The target is lachrymatory-factor synthase: MEQNISSEQKWEARVSTKLEKATAHQIWPLLKDFFGLHKWFPGLAVCYGIHGNNGEPGCVRYCAGSGIKADESNGDKPGPSWSTERLLAIDHSQMKFSYEIVDCNIGFKSYVSSMKVVPAGGGGGGGCVVEWCFRVDPVVGWKFEDLVGRYEVGLQLMTKKMEAAVSE

The starting design is a 70-residue minibinder: MFYGLKSPEFAEEFLKELFLHLRRKAGMSKEEAVERIEEFIEDYSGLSEEMAKIMKKAKEKFEEFAKKQR

Predicted structure:
């Protein structure tokens, strides 16, 4: 008896950006503000807590904004992309946190992600690197490379805004 | 999961739906919702020349819509 078992393939990526004009200590306080993400992420119009205390594992944020929507082939009307997201773990000494999407209208299943700020070494000064990793089931209607590209652009835009805010 | 408003017409409808969301689910007053959306428009417009172009017309239509919500 022959059995064809298709392997389940997760989409997993890490994107990063380097900030030349901001240290990790300047960026981490902005990034760790789990309920305050809309201040920095240009495509995000609202972000607020719906459960627990900000920054404590188990807390949940509601996020809504312009973003990845199921395309027009699903008959969807224009409107916010939204998600509810639970903080899984946060490590202030490593400047890293992880979270999951509990519910959303953007077609993500089994989504887990992390963000980390890495101090820049060497070279005559300040700076840091912000890393954003995700793992998710393949997203219907999308190509992996397109999703990675959107994460890259989003990270660059967010960190540019953060850097500008702390460089003044 | 970010950005990506494709056209002025899509952006217009998005802003209207966002307003309804802020009023109904976030519990904002009309004035709070308008202020938040105007901040979003400015932030989004500052990202690139193309995004500013998309938002220019959408902003006008949103402001007309918002006036009628009073």
């Amino acid at each position: 008896m022959e059995q064809n078992i298709s392997s389940e393939q997760k989409w997993e990526a890490r994107v990063s950006t380097k900030l030349e004009k901001a240290t990790a200590h300047q960026i981490w306080p902005l990034l760790k503000d789990f309920f305050g993400l809309h201040k920095w992420f240009p495509g995000l119009a609202v972000c607020y807590g719906i459960h627990g205390n900000n920054g404590e594992p188990g807390c949940v944020r509601y996020c809504a904004g312009s973003g990845i929507k199921a395309d027009e082939s699903n008959g969807d009307k224009p409107g916010p992309s939204w998600s509810t997201e639970r903080l899984l773990a946060i490590d202030h000494s490593q400047m890293k946190f992880s979270y999951e999407i509990v519910d959303c209208n953007i077609g993500f299943k089994s989504y887990v992600s992390s963000m980390k700020v890495v101090p820049a070494g060497g070279g005559g000064g300040g700076g840091c690197v912000v890393e954003w990793c995700f793992r998710v089931d393949p997203v219907v209607g999308w190509k992996f490379e397109d999703l990675v590209g959107r994460y890259e652009v989003g990270l660059q835009l967010m960190t540019k805004k953060m850097e500008a805010a702390v460089s003044e | 999961m970010f950005y990506g408003l494709k056209s002025p017409e899509f952006a217009e409808e998005f802003l209207k739906e966002l307003f309804l969301h802020l009023r109904r689910k976030a519990g904002m007053s009309k004035e709070e919702a308008v202020e938040r959306i105007e901040e979003f428009i400015e932030d989004y417009s500052g990202l690139s020349e193309e995004m500013a172009k998309i938002m220019k017309k959408a902003k006008e239509k949103f402001e007309e819509f918002a006036k009628k919500q009073r």

Nothing here is measured at the bench; structures and binding effects alike are computational predictions.

Round 1 makes two mutations in the binder, M1I and L22F. M1 only grazes the target's S66, E85 and Y151, while L22, in the first helix, rests on the target's V46. The resulting design is predicted to be a far looser binder than the start, which remains the incumbent. It cannot be placed reliably on the target, so there are no contacts to explain why.

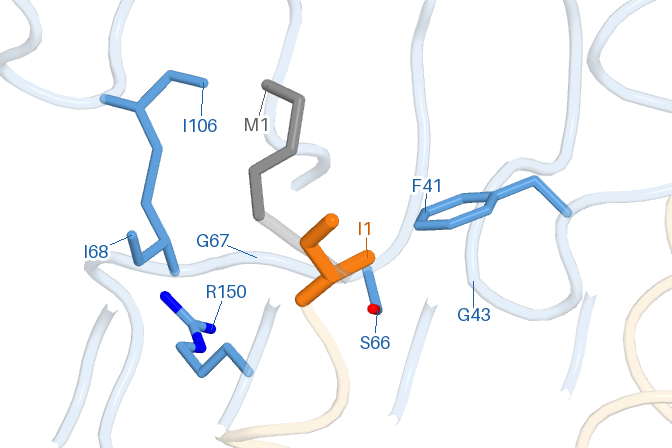
M1I near the target's S66, G67 and R150, with the old side chain in gray, the new one in orange and target residues in blue. Here and below, any dashes link polar atoms that lie close in one sampled model; the text goes by what most predictions agree on, which may be fewer bonds.

Round 2 tries D43N and Y44L in the second helix. D43 forms a salt bridge with the target's K161, and Y44 brushes its P42 and S66. This binder is predicted to outbind the incumbent, and both mutations are kept. N43 holds K161 by a hydrogen bond, L44 settles against P42, and the binder's M28 picks up the target's V46. Leucine may fit the nonpolar proline ring better than tyrosine does, though either mutation could supply the gain.

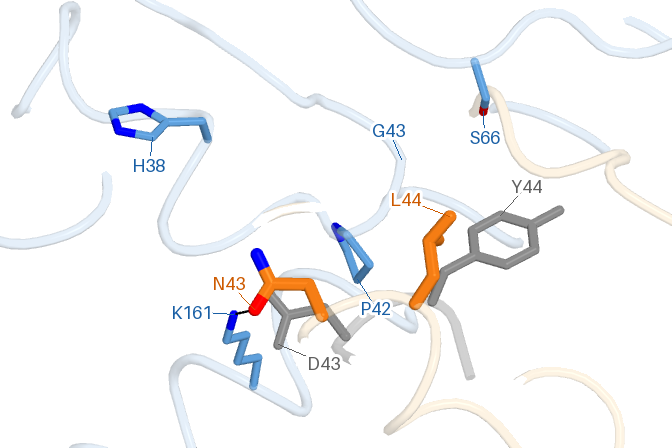
D43N and Y44L beside the target's P42 and K161.

Round 3 pairs F2Y with H21N. F2 has no stable partner, whereas H21 hydrogen-bonds to the target's Y62 and lies against its P80 and W82. In the prediction, this variant binds more weakly and is dropped. N21 keeps Y62 and P80 but loses W82, and the binder's L44 comes off the target's P42. Histidine's ring probably offers packing that a small amide cannot.

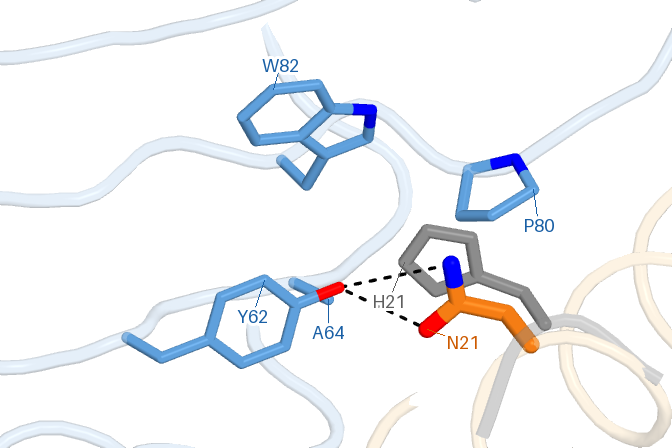
H21N among the target's Y62, P80 and W82.

Round 4 brings L5V, L22F, A26V and L44W. L5 skims the target's S66, while the other three rest on its V46, Y48 and P42, respectively. Predicted affinity is lost, so the incumbent stays. F22 adds the target's A45, W44 adds its S66, V26 moves to its Y62 and V5 grazes its E72. However, the binder's L18 and M28 lose A45 and V46, suggesting that the extra bulk displaces neighbors.

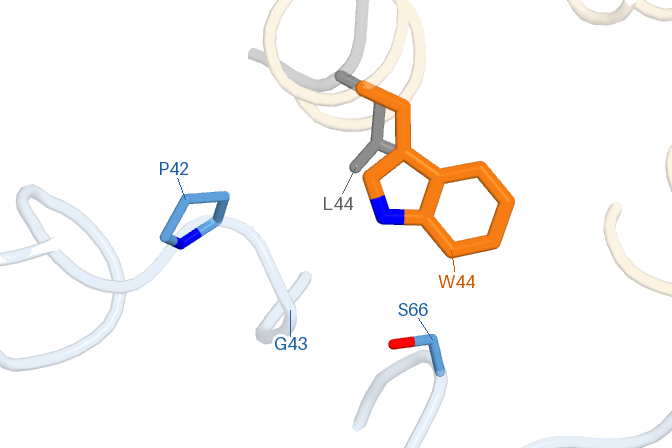
L44W near the target's P42, G43 and S66.

Round 5 combines F10D, E17A, V34L and N43D. F10 lies on the target's K77 and P78, E17 meets its G79, N43 bonds to its K161, and V34 has no lasting contact. The set greatly weakens predicted binding and is discarded. No dependable bound structure emerges, leaving the cause open.

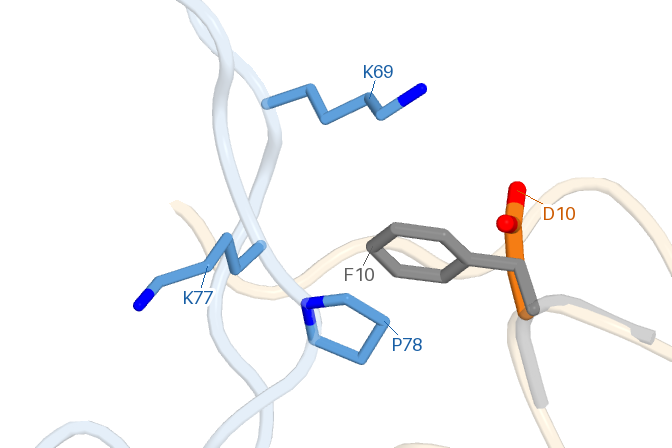
F10D, overlaid on the earlier design's pose, by the target's K69, K77 and P78.

Round 6 tries F10S, E17Q and K25R. F10 and E17 sit along the target's K77–G79 stretch, and K25, in the loop after the first helix, just reaches its Y62 and W82. These mutations are expected to leave the binder holding on more tightly, and all carry forward. S10 and Q17 touch only lightly, but R25 now packs against Y62 and W82, and the binder's F2, Y3 and F14 gain contacts. Arginine's flat guanidinium group suits aromatic rings, which may be part of the benefit.

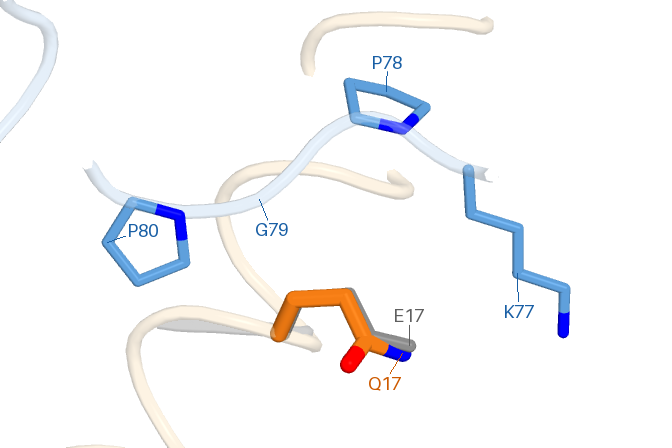
E17Q alongside the target's P78, G79 and P80.

In round 7 the mutations are Y3F, S10Q and F40V. Y3 makes a backbone hydrogen bond to the target's S66 and leans on its K69, S10 grazes its P78, and F40 covers its G43, L44 and A45. The result is modelled as a much looser binder and is set aside. Its placement is uncertain. Valine may be too short to replace F40's ring, but that change is not tested alone.

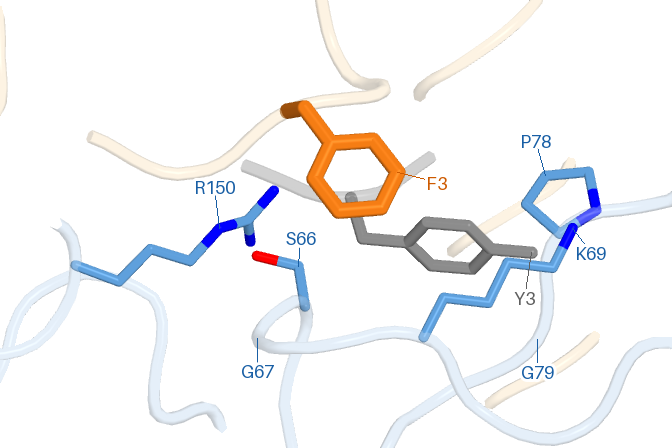
Y3F near the target's S66, K69 and R150.

Round 8 introduces L5F and Q17F. L5 rests on the target's S66, and Q17 skims its P78–P80 stretch. This binder is predicted to underperform the incumbent by a wide margin and is dropped. F5 keeps S66 and F17 meets P80, but the whole binder shifts: its Y3 moves to the target's F41, P42 and R150, while its F2 and F14 lose contacts. The added rings may not fit the earlier arrangement.

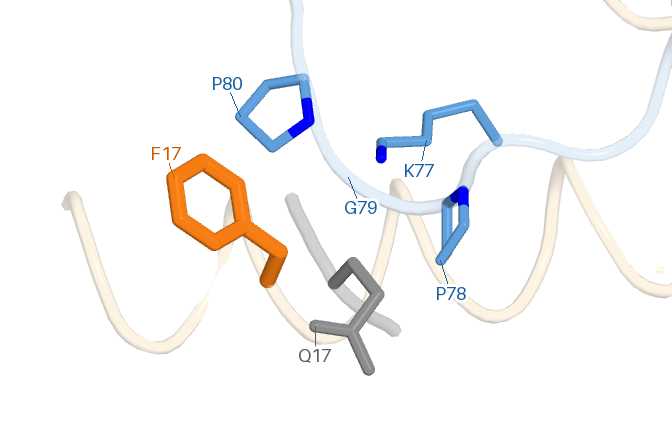
Q17F beside the target's P78, G79 and P80.

Round 9 tests L22V and M28A. L22 sits on the target's V46, and M28 lightly touches its V46 and Y48. Computed binding is weaker, so neither is kept. V22 still reaches V46, but A28 has no stable contact, and the binder's F14 loses the target's P78. Shorter side chains probably cover the hydrophobic V46 and Y48 patch less well.

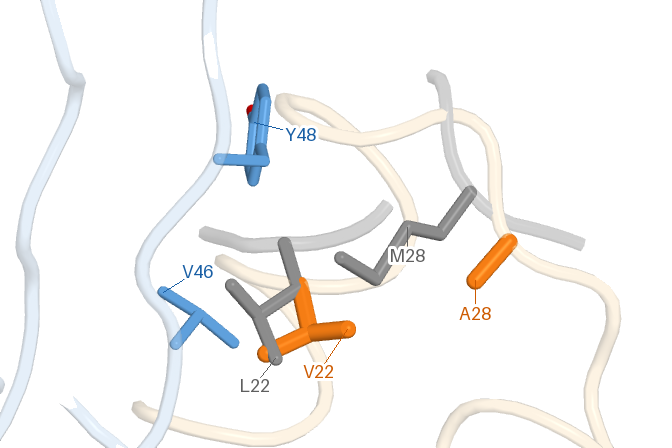
L22V and M28A facing the target's V46 and Y48.

Round 10 puts G4E and S7T in the binder's N-terminal loop. G4 brushes the target's P78, and S7 has no regular partner. Predicted affinity is gained, making this the new incumbent. E4 hydrogen-bonds to the target's S66 and M1 meets its R150, although the binder's Y3 and F14 give up contacts. T7 stays unengaged, so the new hydrogen bond is the likelier contributor.

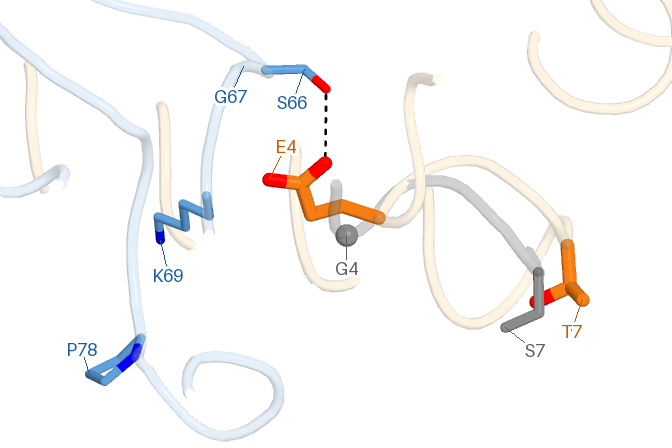
G4E and S7T with the target's S66, G67 and P78.

Round 11 makes L5S, R25M and L44M. L5 grazes the target's S66, R25 lies against its W82, and L44 against its P42. The trio sharply weakens predicted binding and is discarded. Without a trustworthy bound structure, the loss cannot be traced to any contact.

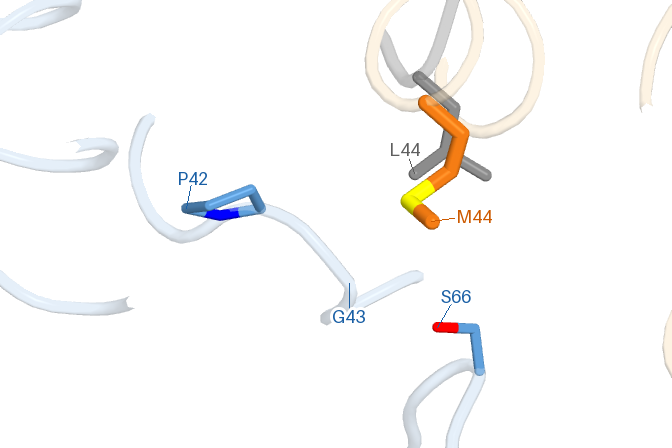
L44M near the target's P42, G43 and S66.

Round 12 pairs Y3N with N43L. In the incumbent, Y3 leans on the target's D71 and R150, and N43 only skims its H38, P42 and K161. The pair is expected to leave the binder far less tightly bound, and it is not kept. L43 packs against P42 and K161, the binder's F2 also meets P42, and N3 just reaches the target's E72. Leucine's side chain cannot hydrogen-bond to lysine, but the contacts do not readily explain so large a drop.

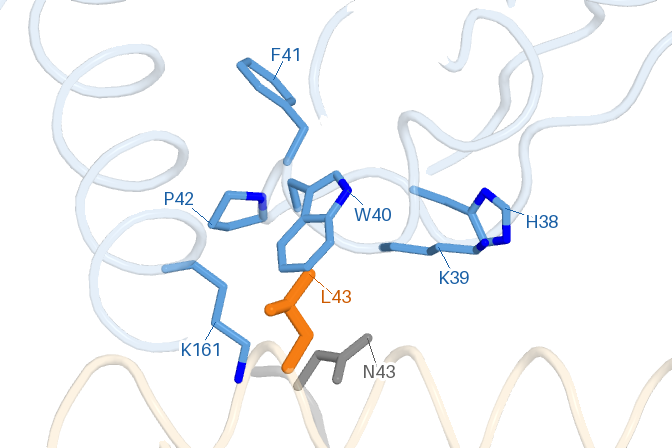
N43L among the target's H38, P42 and K161.

Round 13 tries L5H, H21N and R25E. L5 brushes the target's S66, H21 engages its Y62, P80 and W82, and R25 also rests on W82. The prediction is a far looser binder with no clear placement, and the incumbent stands. Disturbing both partners of W82 together is a plausible cause.

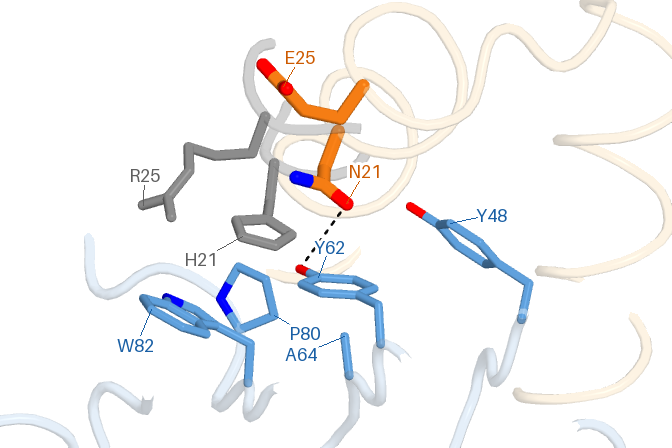
H21N and R25E by the target's Y48, Y62 and W82.

Round 14 brings F2A and E4L. F2 now contacts the target's G43 and L157, while E4 bonds to its S66. This binder falls well short of the incumbent in predicted binding and is dropped. A2 finds no partner, L4 moves onto the target's P78, and M1 loses the target's R150 and V153. Removing both ring and hydrogen bond probably unmoors the binder's N-terminus.

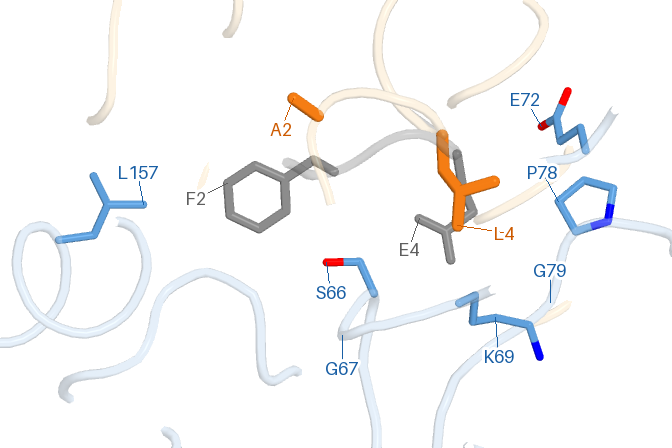
E4L and F2A with the target's S66, P78 and L157.

Round 15 tests E4A and R36A. E4 holds the target's S66, and R36, in the second helix, rests on its V46. This variant is computed to bind more weakly and is set aside. Both alanines make only glancing contact, and M1 loses the target's R150, though the binder's F2 and F14 gain packing. As in round 14, the missing bond to S66 is a likely cost.

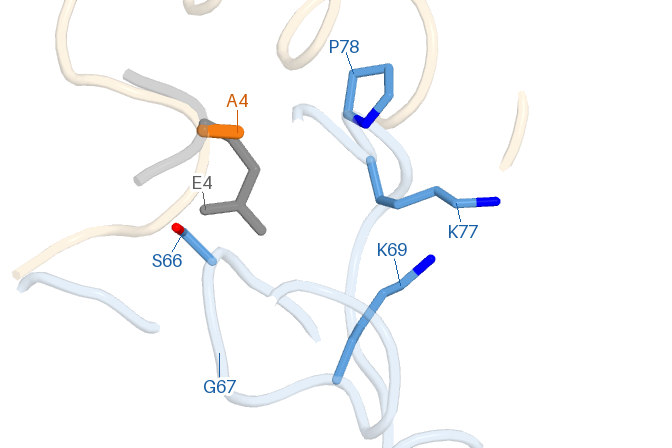
E4A near the target's S66, K77 and P78.

Round 16 combines A26P, M28F and R36A. A26 grazes the target's Y48, M28 skims its V46 and Y48, and R36 lies on V46. Predicted affinity rises, and all three carry forward. P26 and A36 offer little or no contact, but F28 packs against V46 and Y48, and the binder's R25 gains a hydrogen bond to Y48. The phenyl ring may cover this patch well enough to make R36 dispensable.

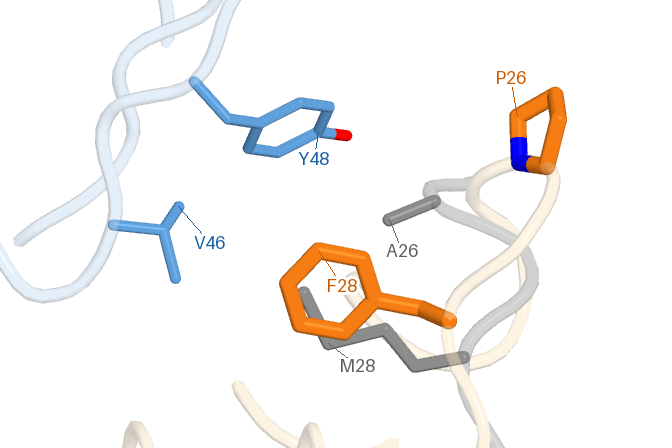
M28F and A26P beside the target's V46 and Y48.

Round 17 makes Y3E, V34L, G46E and R70K. Y3 lightly touches the target's K69, E72 and R150, and the others have no stable contacts. The set is expected to leave the binder more tightly bound, and it is kept. E3 grazes the target's R150, E46 grazes its K161, and E4 adds a hydrogen bond to the backbone of its G67. That bond may help, as may placing acidic side chains near basic ones, though the effects cannot be separated.

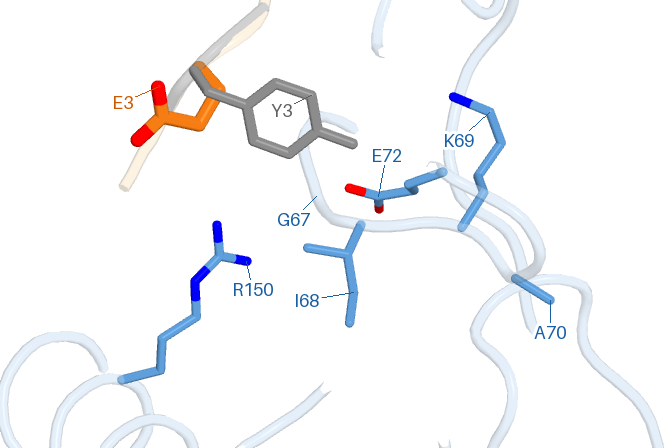
Y3E near the target's G67, K69 and R150.

The round 17 design is the best overall, with a confidently modelled interface and far better predicted binding than the start: MFEELKTPESAEEFLKQLFLHLRRRPGFSKEEALEAIEEFIENLSELSEEMAKIMKKAKEKFEEFAKKQK

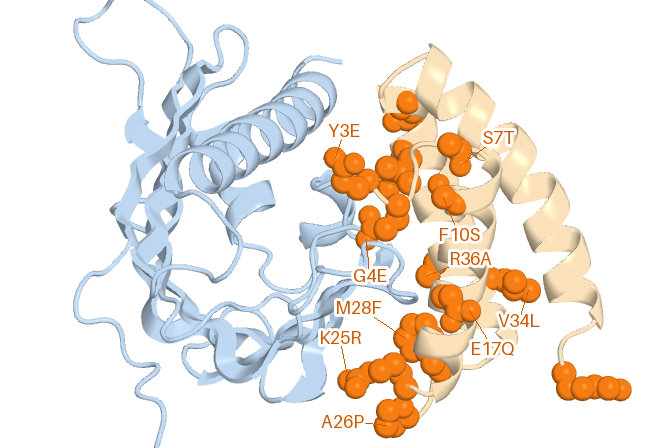
The final complex, with the target in pale blue, the binder in pale orange and side chains that differ from the start as orange spheres.

What does this target want? Because the mutations come in groups, lessons about single positions are inferences. The predictions favor a hydrophobic center, with the binder's F14, L18, L22, F40 and L47 covering the target's P42–V46 stretch, S66 and P80, and they favor leucine at binder position 44. The target's aromatic Y48, Y62 and W82 suit flat side chains: H21 and R25, which both pack and hydrogen-bond, and the nonpolar F28. At the binder's N-terminus, M1 and F2 supply nonpolar cover for the target's V153, G43 and L157.

Around that center, the predictions favor polar partners: E4 for the target's S66 and G67, N43 for its K161, and perhaps glutamates near its R150 and K161. They argue against sets that shrink the binder's F2, H21 or F40, remove the hydrogen bonding of E4 or R25, replace L5 or L22, or put large rings at positions 17 and 44. Extra contact at one residue can come at the expense of its neighbors.